# Side-chain swaps in a minibinder against FliW

The binder covered a surface of the flagellar assembly factor FliW that combined an exposed strand edge, a hydrophobic patch rich in phenylalanine, and acidic residues around the rim. It was a 67-residue minibinder, with a short strand followed by two helices.

Target sequence: MIIQTKYHGEVKIKEEQMINFSNGIPGFLDQKQFVILPLSEESPFLVLQSLKNAELGFIVSSPFLFFNQYEFDLDETVVEILEVEDANDVEVMVILTMESSIEKTTANLRAPIIVNRKNMKAKQVILHDSAYHTKHLLEVASSC

Starting binder: MRIGLGNGENLEEIERQARKLLRMVKRELLERVASGEMSEEEIKKFISILNTISEILAEIRRLRALQ

Here is the predicted structure of the unmutated complex.
């Protein structure tokens, strides 16, 4: 199928690439189908692109590129909704707020996006009881 | 269900992305140094980021060797 995108214009995607957010995303509850696209071939960053709204695309990455000690308990209700059978089937992404330079870029560690690789179901969850915030600078040395 | 690095993550893909990130940050630093528009404090921030990414890449490689 062919979709309109925020950063790449018109793009052809396959149905198996679709990621399903059955409850939408907070702030965009009617947006339920997304695809992951590379921001560019050379970029480590990805775009979570809405299938129906070309202007809706979130820049995302693995939090483990910057925060190797990032960890949390995935709520059992979410595990059931996403039908997760094994932690190995889970992919985690976080939304980045891109600035003109990398040292000013922040990551939302409080609200990770969880994808089940086996069925492509996804949900953005909020880590209410964690010390994580919505704007973590990438320069913070949280490793080791 | 506990989620973290080395628990359910695609380490091969994360390593590939980390190498791209390292190259991108090095390139940005070199360009900004060449322009002469960086303070000592800004240079320290970039070096800190480079060191963090390098340490993460080393940790990912160790975890992959254990698989």

The binder's strand paired with FliW's backbone at Phe72 and Leu74. Its helices lay across target Pro44, Phe45, Phe64, Leu65, Phe66 and Ile102, reaching Glu103 and Glu139. Each mutant was compared with the parent, meaning the best design up to that point. All structures and effects on binding were computed, and none was tested by experiment.

## Gln17→Glu

With Gln17→Glu in the first helix, the modelled interface deteriorated. Glutamine had rested against target Leu65; glutamate kept that contact and added Pro44. Placing a charge beside these nonpolar residues may have cost more than the added packing returned. The parent kept glutamine.

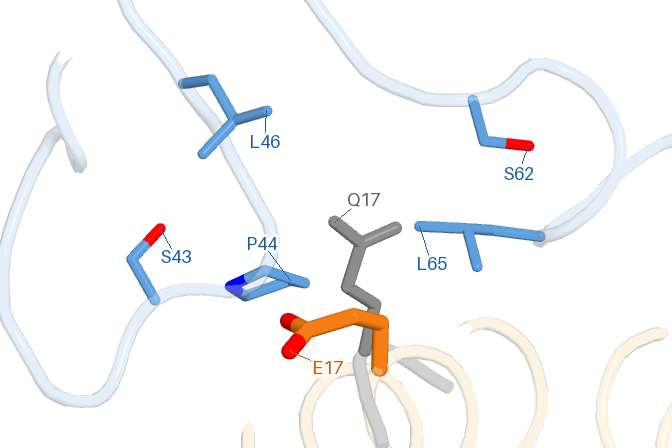
Gln17→Glu near target Pro44 and Leu65, with the old side chain gray, the new one orange and target residues blue. The close-ups each come from a single predicted structure, whose polar contacts are dashed; only those that persist from model to model count as bonds in the text.

## Leu21→Glu, Thr52→Val and Ile56→Val

The mutant combining Leu21→Glu, Thr52→Val and Ile56→Val scored far below the parent and was discarded. Leu21 had sat against target Pro44, Phe45 and Phe66, while in the second helix Thr52 grazed Phe66 and Ile56 met Phe66 and Asn68. The mutant could not be placed reliably on FliW, so its contacts were unknown. Burying a carboxylate at position 21 was a plausible cause, though no swap was tested alone.

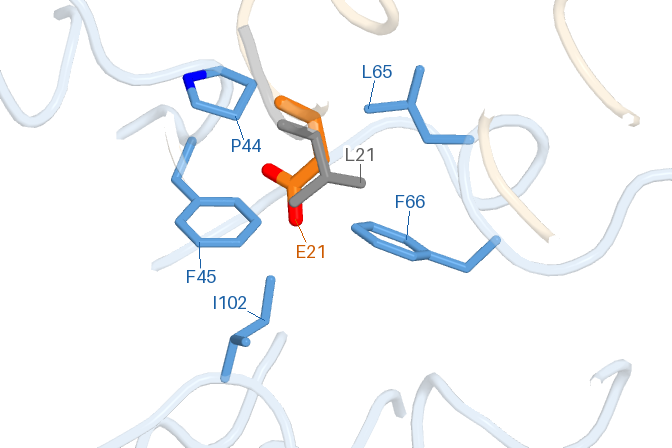
Leu21→Glu beside target Pro44, Phe45, Leu65 and Phe66.

## Met1→Asp

Met1→Asp, at the start of the strand, was expected to reduce affinity and was dropped. The backbone hydrogen bond to target Leu74 survived, but methionine's packing against Val79, Val84 and Ala87 disappeared. A short, charged side chain was probably a poor match for this nonpolar pocket. Farther away, binder Met24 and Glu28 lost interactions with target Ile102.

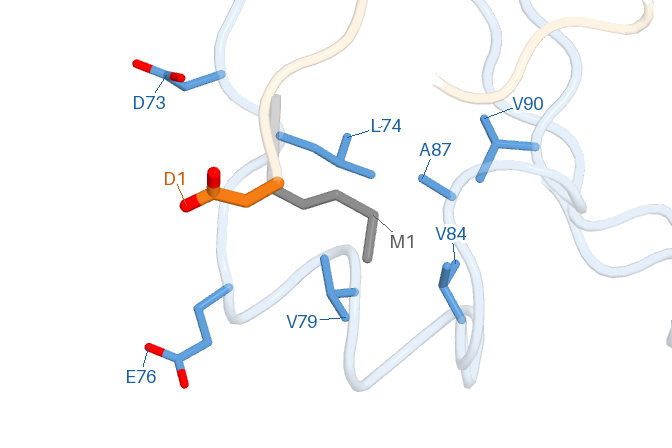
Met1→Asp with target Leu74, Val79, Val84 and Ala87.

## Gly4→Ala, Ile14→Leu and Ile56→Asn

The modelled interface improved when Gly4→Ala, Ile14→Leu and Ile56→Asn were made together. Loop position 4 remained only in glancing contact with FliW, and position 14, in the first helix, shifted from target Phe64 to Leu65. Ile56 had lain against Phe66 and Asn68, whereas asparagine packed against Leu65 and Asn68 and hydrogen-bonded to the former's backbone and to the latter. An amide could plausibly satisfy polar groups at the edge of the patch, but its contribution was not isolated. All three swaps passed into the new parent.

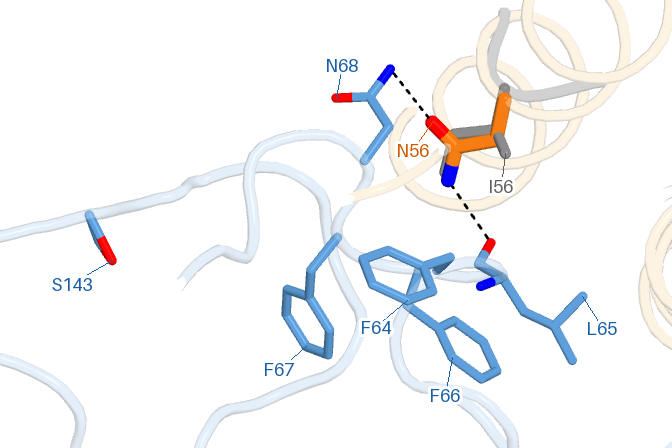
Ile56→Asn near target Leu65, Phe66 and Asn68.

## Lys45→Arg

Lys45→Arg, in the second helix, scored level with the parent, which retained lysine. Lysine had touched target Glu103, and arginine touched Glu139 instead. Either long, positive side chain appeared to suit this acidic rim.

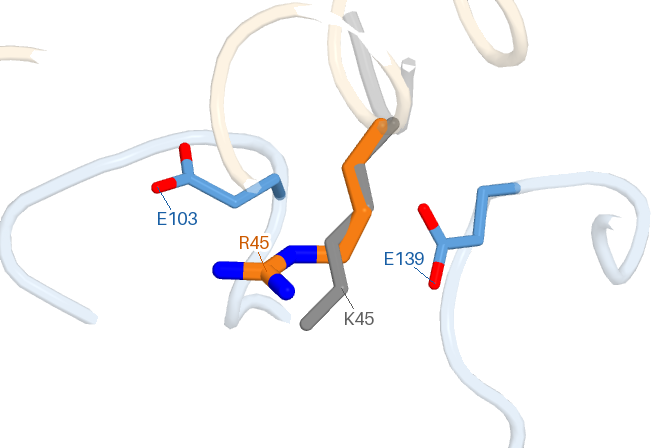
Lys45→Arg with target Glu103 and Glu139.

## Leu14→Phe, Lys20→Asp and Leu21→Gly

Three swaps in the first helix, Leu14→Phe, Lys20→Asp and Leu21→Gly, left predicted affinity about the same and were not adopted. Phe14 reached target Phe64 as well as Leu65. Asp20 lost lysine's hydrogen bond to the backbone of target Glu41 and lay against Glu42 and Pro44. Gly21 only brushed Pro44, giving up leucine's broad hydrophobic contact. Gains may have offset losses, or the bulk at position 21 may have been dispensable.

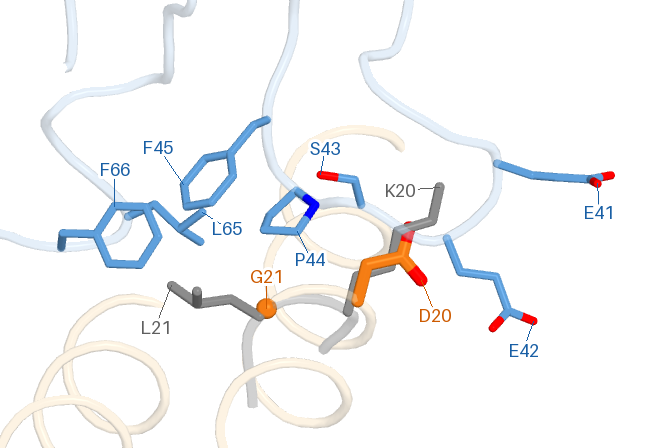
Lys20→Asp and Leu21→Gly near target Glu41, Glu42, Pro44, Phe45 and Phe66.

## Ala34→Glu

The modelled interface was essentially unchanged by Ala34→Glu. Neither residue made lasting contact with FliW from this part of the first helix, which probably explained the indifference. Alanine stayed.

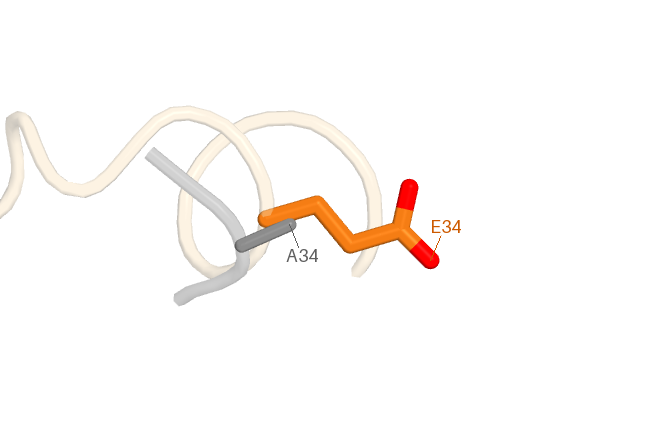
Ala34→Glu, with no target residue close enough to be drawn.

## Arg32→Val

Arg32→Val performed much like the parent in silico and was not kept. Arginine, in the first helix, had formed a salt bridge with target Glu103, while valine had no stable partner. The ion pair seemed to add little, as is common where water competes for the charges.

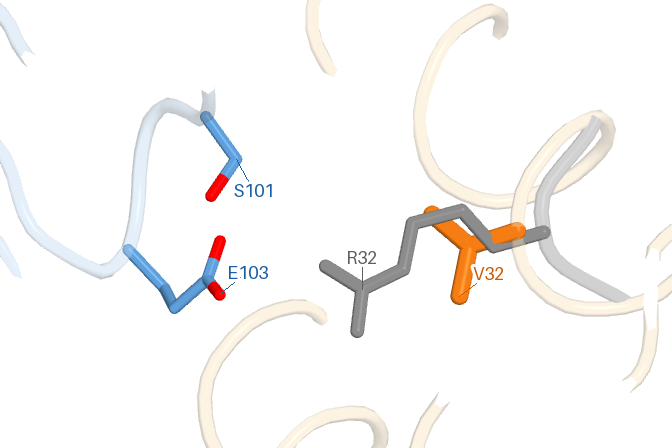
Arg32→Val near target Ser101 and Glu103.

## Ile3→Leu

Ile3→Leu, in the strand, made no appreciable difference to predicted affinity. Leucine preserved the backbone hydrogen bond and packing with target Phe72 and also reached Leu74 and Val90. The site apparently accepted either isomer, and the parent kept isoleucine.

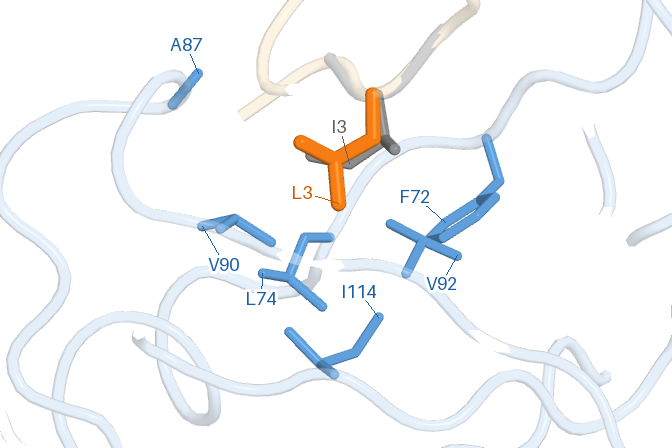
Ile3→Leu among target Phe72, Leu74 and Val90.

## Phe46→Tyr

Phe46→Tyr, in the second helix, outperformed the parent in silico and was carried forward. Tyrosine still packed against target Ile102 and Glu103, and now hydrogen-bonded to Glu103 as well. Its hydroxyl probably supplied a polar partner without sacrificing the ring's packing. Nearby, binder Arg32 gained a hydrogen bond to target Ser101.

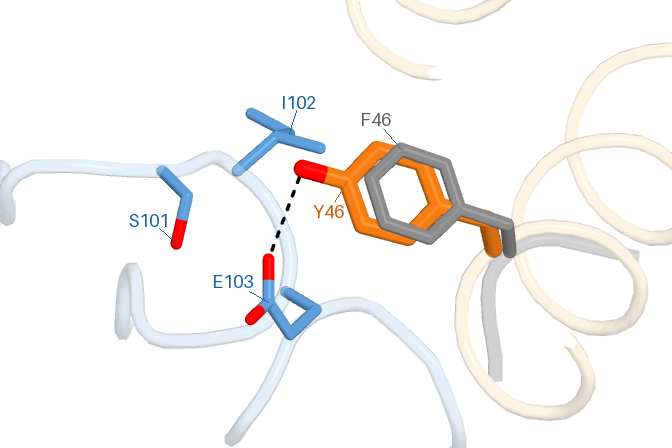
Phe46→Tyr beside target Ser101, Ile102 and Glu103.

## Leu21→Ala

Leu21→Ala was expected to enhance affinity, and this mutant became the parent. Leucine had contacted target Pro44, Phe45, Leu65 and Phe66; alanine kept only Pro44 and Phe66. Elsewhere, some contacts were lost, while binder Lys20 gained target Ser43 and binder Ile49 gained target Leu138. A smaller residue may have let the helices settle more comfortably, consistent with the earlier tolerance of the glycine-containing mutant.

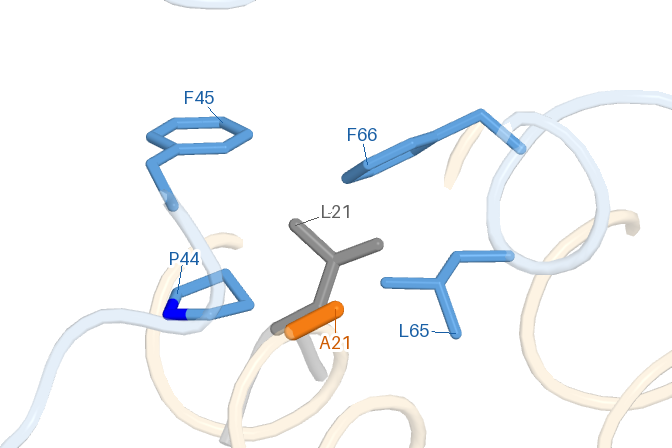
Leu21→Ala facing target Pro44, Phe45, Leu65 and Phe66.

## Ile3→Glu, Leu14→Ile and Gln17→Arg

With Ile3→Glu, Leu14→Ile and Gln17→Arg, the modelled interface deteriorated sharply, and the parent stood. Glu3 lay against target Phe72 and Val92 but lost the backbone hydrogen bond to Phe72. Ile14 retained little of leucine's contact with target Leu65. Arg17 kept Leu65 and added Leu46 and a salt bridge to Glu91. Disturbed strand pairing and a charge in a hydrophobic site may have outweighed that bridge, although the effects could not be separated.

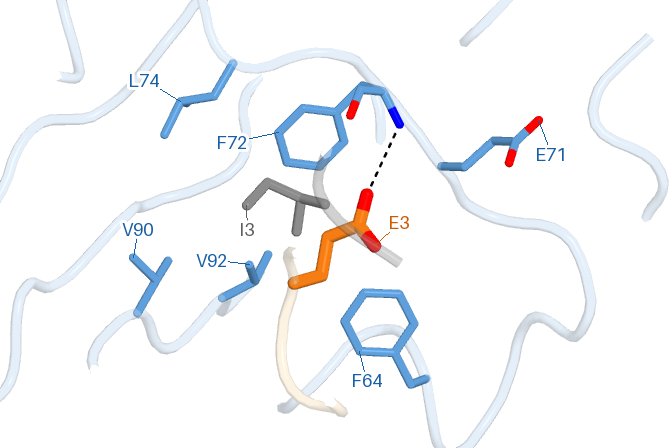
Ile3→Glu among target Phe72, Leu74, Val90 and Val92.

## Glu42→Asn

Glu42→Asn, in the second helix, scored on a par with the parent and was set aside. Glutamate had sat near the like charge of target Glu103, which asparagine scarcely touched. The repulsion it removed was presumably weak.

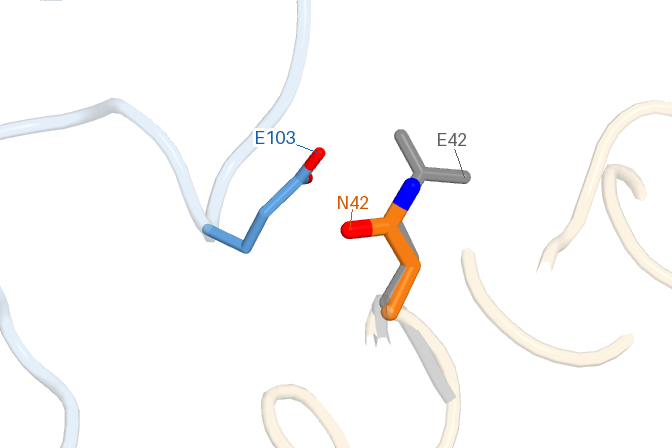
Glu42→Asn near target Glu103.

## Tyr46→His

Tyr46→His underperformed in silico, so tyrosine remained. Histidine also packed against target Ile102 and Glu103 and hydrogen-bonded to Glu103, suggesting that the bond alone was insufficient and that the larger, less polar ring mattered. Binder Ala21 and Thr52 also lost contact with target Phe66 and Phe67, respectively.

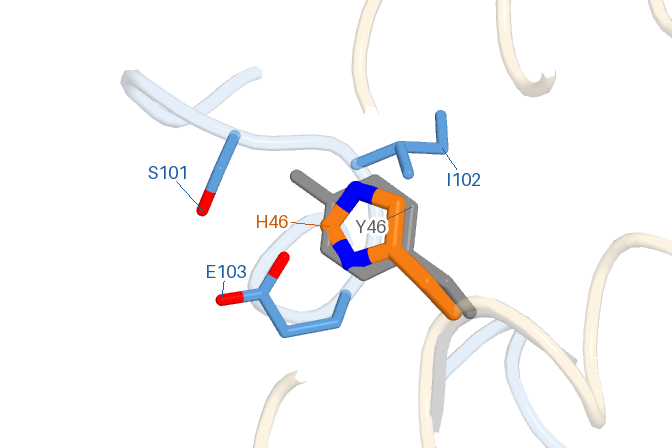
Tyr46→His beside target Ser101, Ile102 and Glu103.

## Ile3→Trp, Met24→Ile and Ile53→Val

Together, Ile3→Trp, Met24→Ile and Ile53→Val were expected to reduce affinity greatly, and none was retained. Trp3 kept its pairing with target Phe72 and added Ala87, Val90 and Val92, but binder Met1 lost Ala87. In the first helix, Ile24 merely grazed target Glu42 and Pro44, where methionine had packed against Pro44, Phe45 and Ile102. In the second, Val53 still met target Phe66. Crowding at the strand or lost packing at position 24 could each have been responsible.

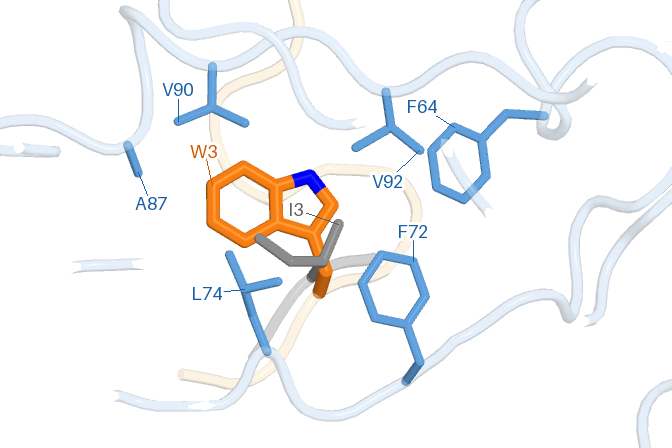
Ile3→Trp among target Phe72, Ala87, Val90 and Val92.

## Lys45→Leu

Lys45→Leu scored far below the parent and was rejected. Leucine touched target Glu103 and Glu139, just as lysine did in this parent, but offered them no positive charge. Since arginine had been tolerated, charge complementarity was the likely requirement. The binder's Ala21 and Thr52 again lost their phenylalanine contacts.

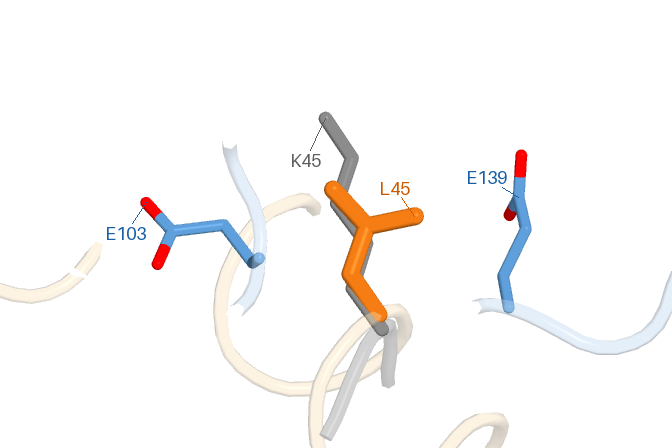
Lys45→Leu with target Glu103 and Glu139.

## Met1→Ile

The modelled interface deteriorated markedly with Met1→Ile, and methionine was kept. Isoleucine preserved the backbone bond to target Leu74 and the packing against Val79, Val84 and Ala87, so the local contacts did not explain the result. Its branched shape may have fitted less well than flexible methionine, and here too binder Ala21 and Thr52 parted from target Phe66 and Phe67.

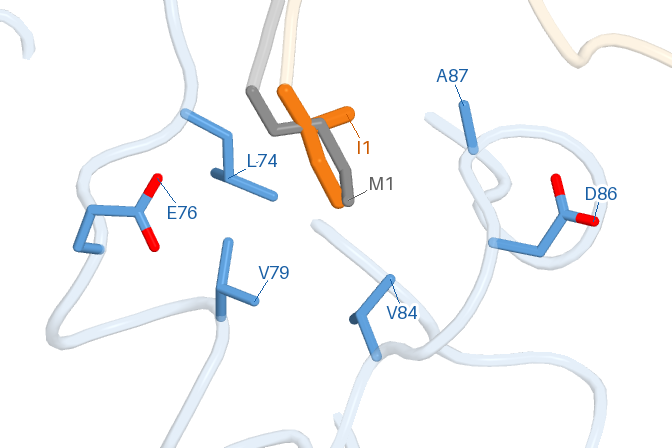
Met1→Ile with target Leu74, Val79, Val84 and Ala87.

## The resulting design

The best design carried Gly4→Ala, Ile14→Leu, Leu21→Ala, Phe46→Tyr and Ile56→Asn. It scored far above the starting binder, and its interface was predicted with confidence.

Final binder: MRIALGNGENLEELERQARKALRMVKRELLERVASGEMSEEEIKKYISILNTISENLAEIRRLRALQ

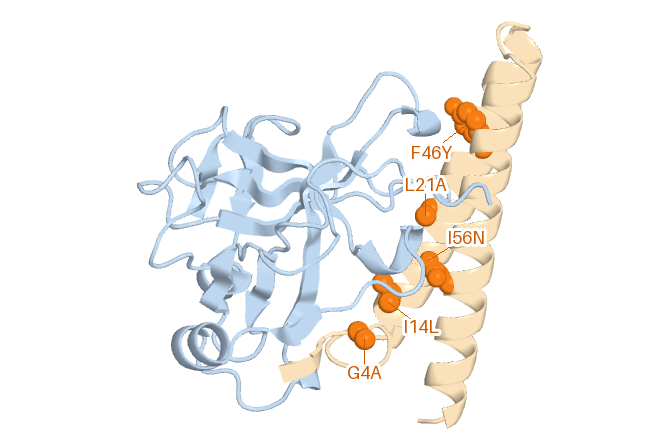
The whole final complex, with FliW pale blue, the binder pale orange and side chains that differ from the start as orange spheres.

## What FliW wants from a binder

The predictions favored a strand paired with target Phe72 and Leu74, carrying methionine at binder position 1 and isoleucine or leucine at position 3. Over the hydrophobic patch, they favored a small alanine at binder position 21 and neutral glutamine over glutamate at 17. Binder Leu14, Met24 and Asn56 also carried the modelled interface, though each was varied only alongside other swaps.

At the acidic rim, the models preferred lysine or arginine at binder position 45 and tyrosine at 46, where one side chain could both pack against target Ile102 and hydrogen-bond to Glu103. The swaps at binder positions 32, 34 and 42 mattered little.

The predictions argued against acidic side chains facing the nonpolar surface, a branched residue at position 1, leucine at 45 and histidine at 46. Throughout, a suitable size and charge were better guides than the number of target residues a side chain touched.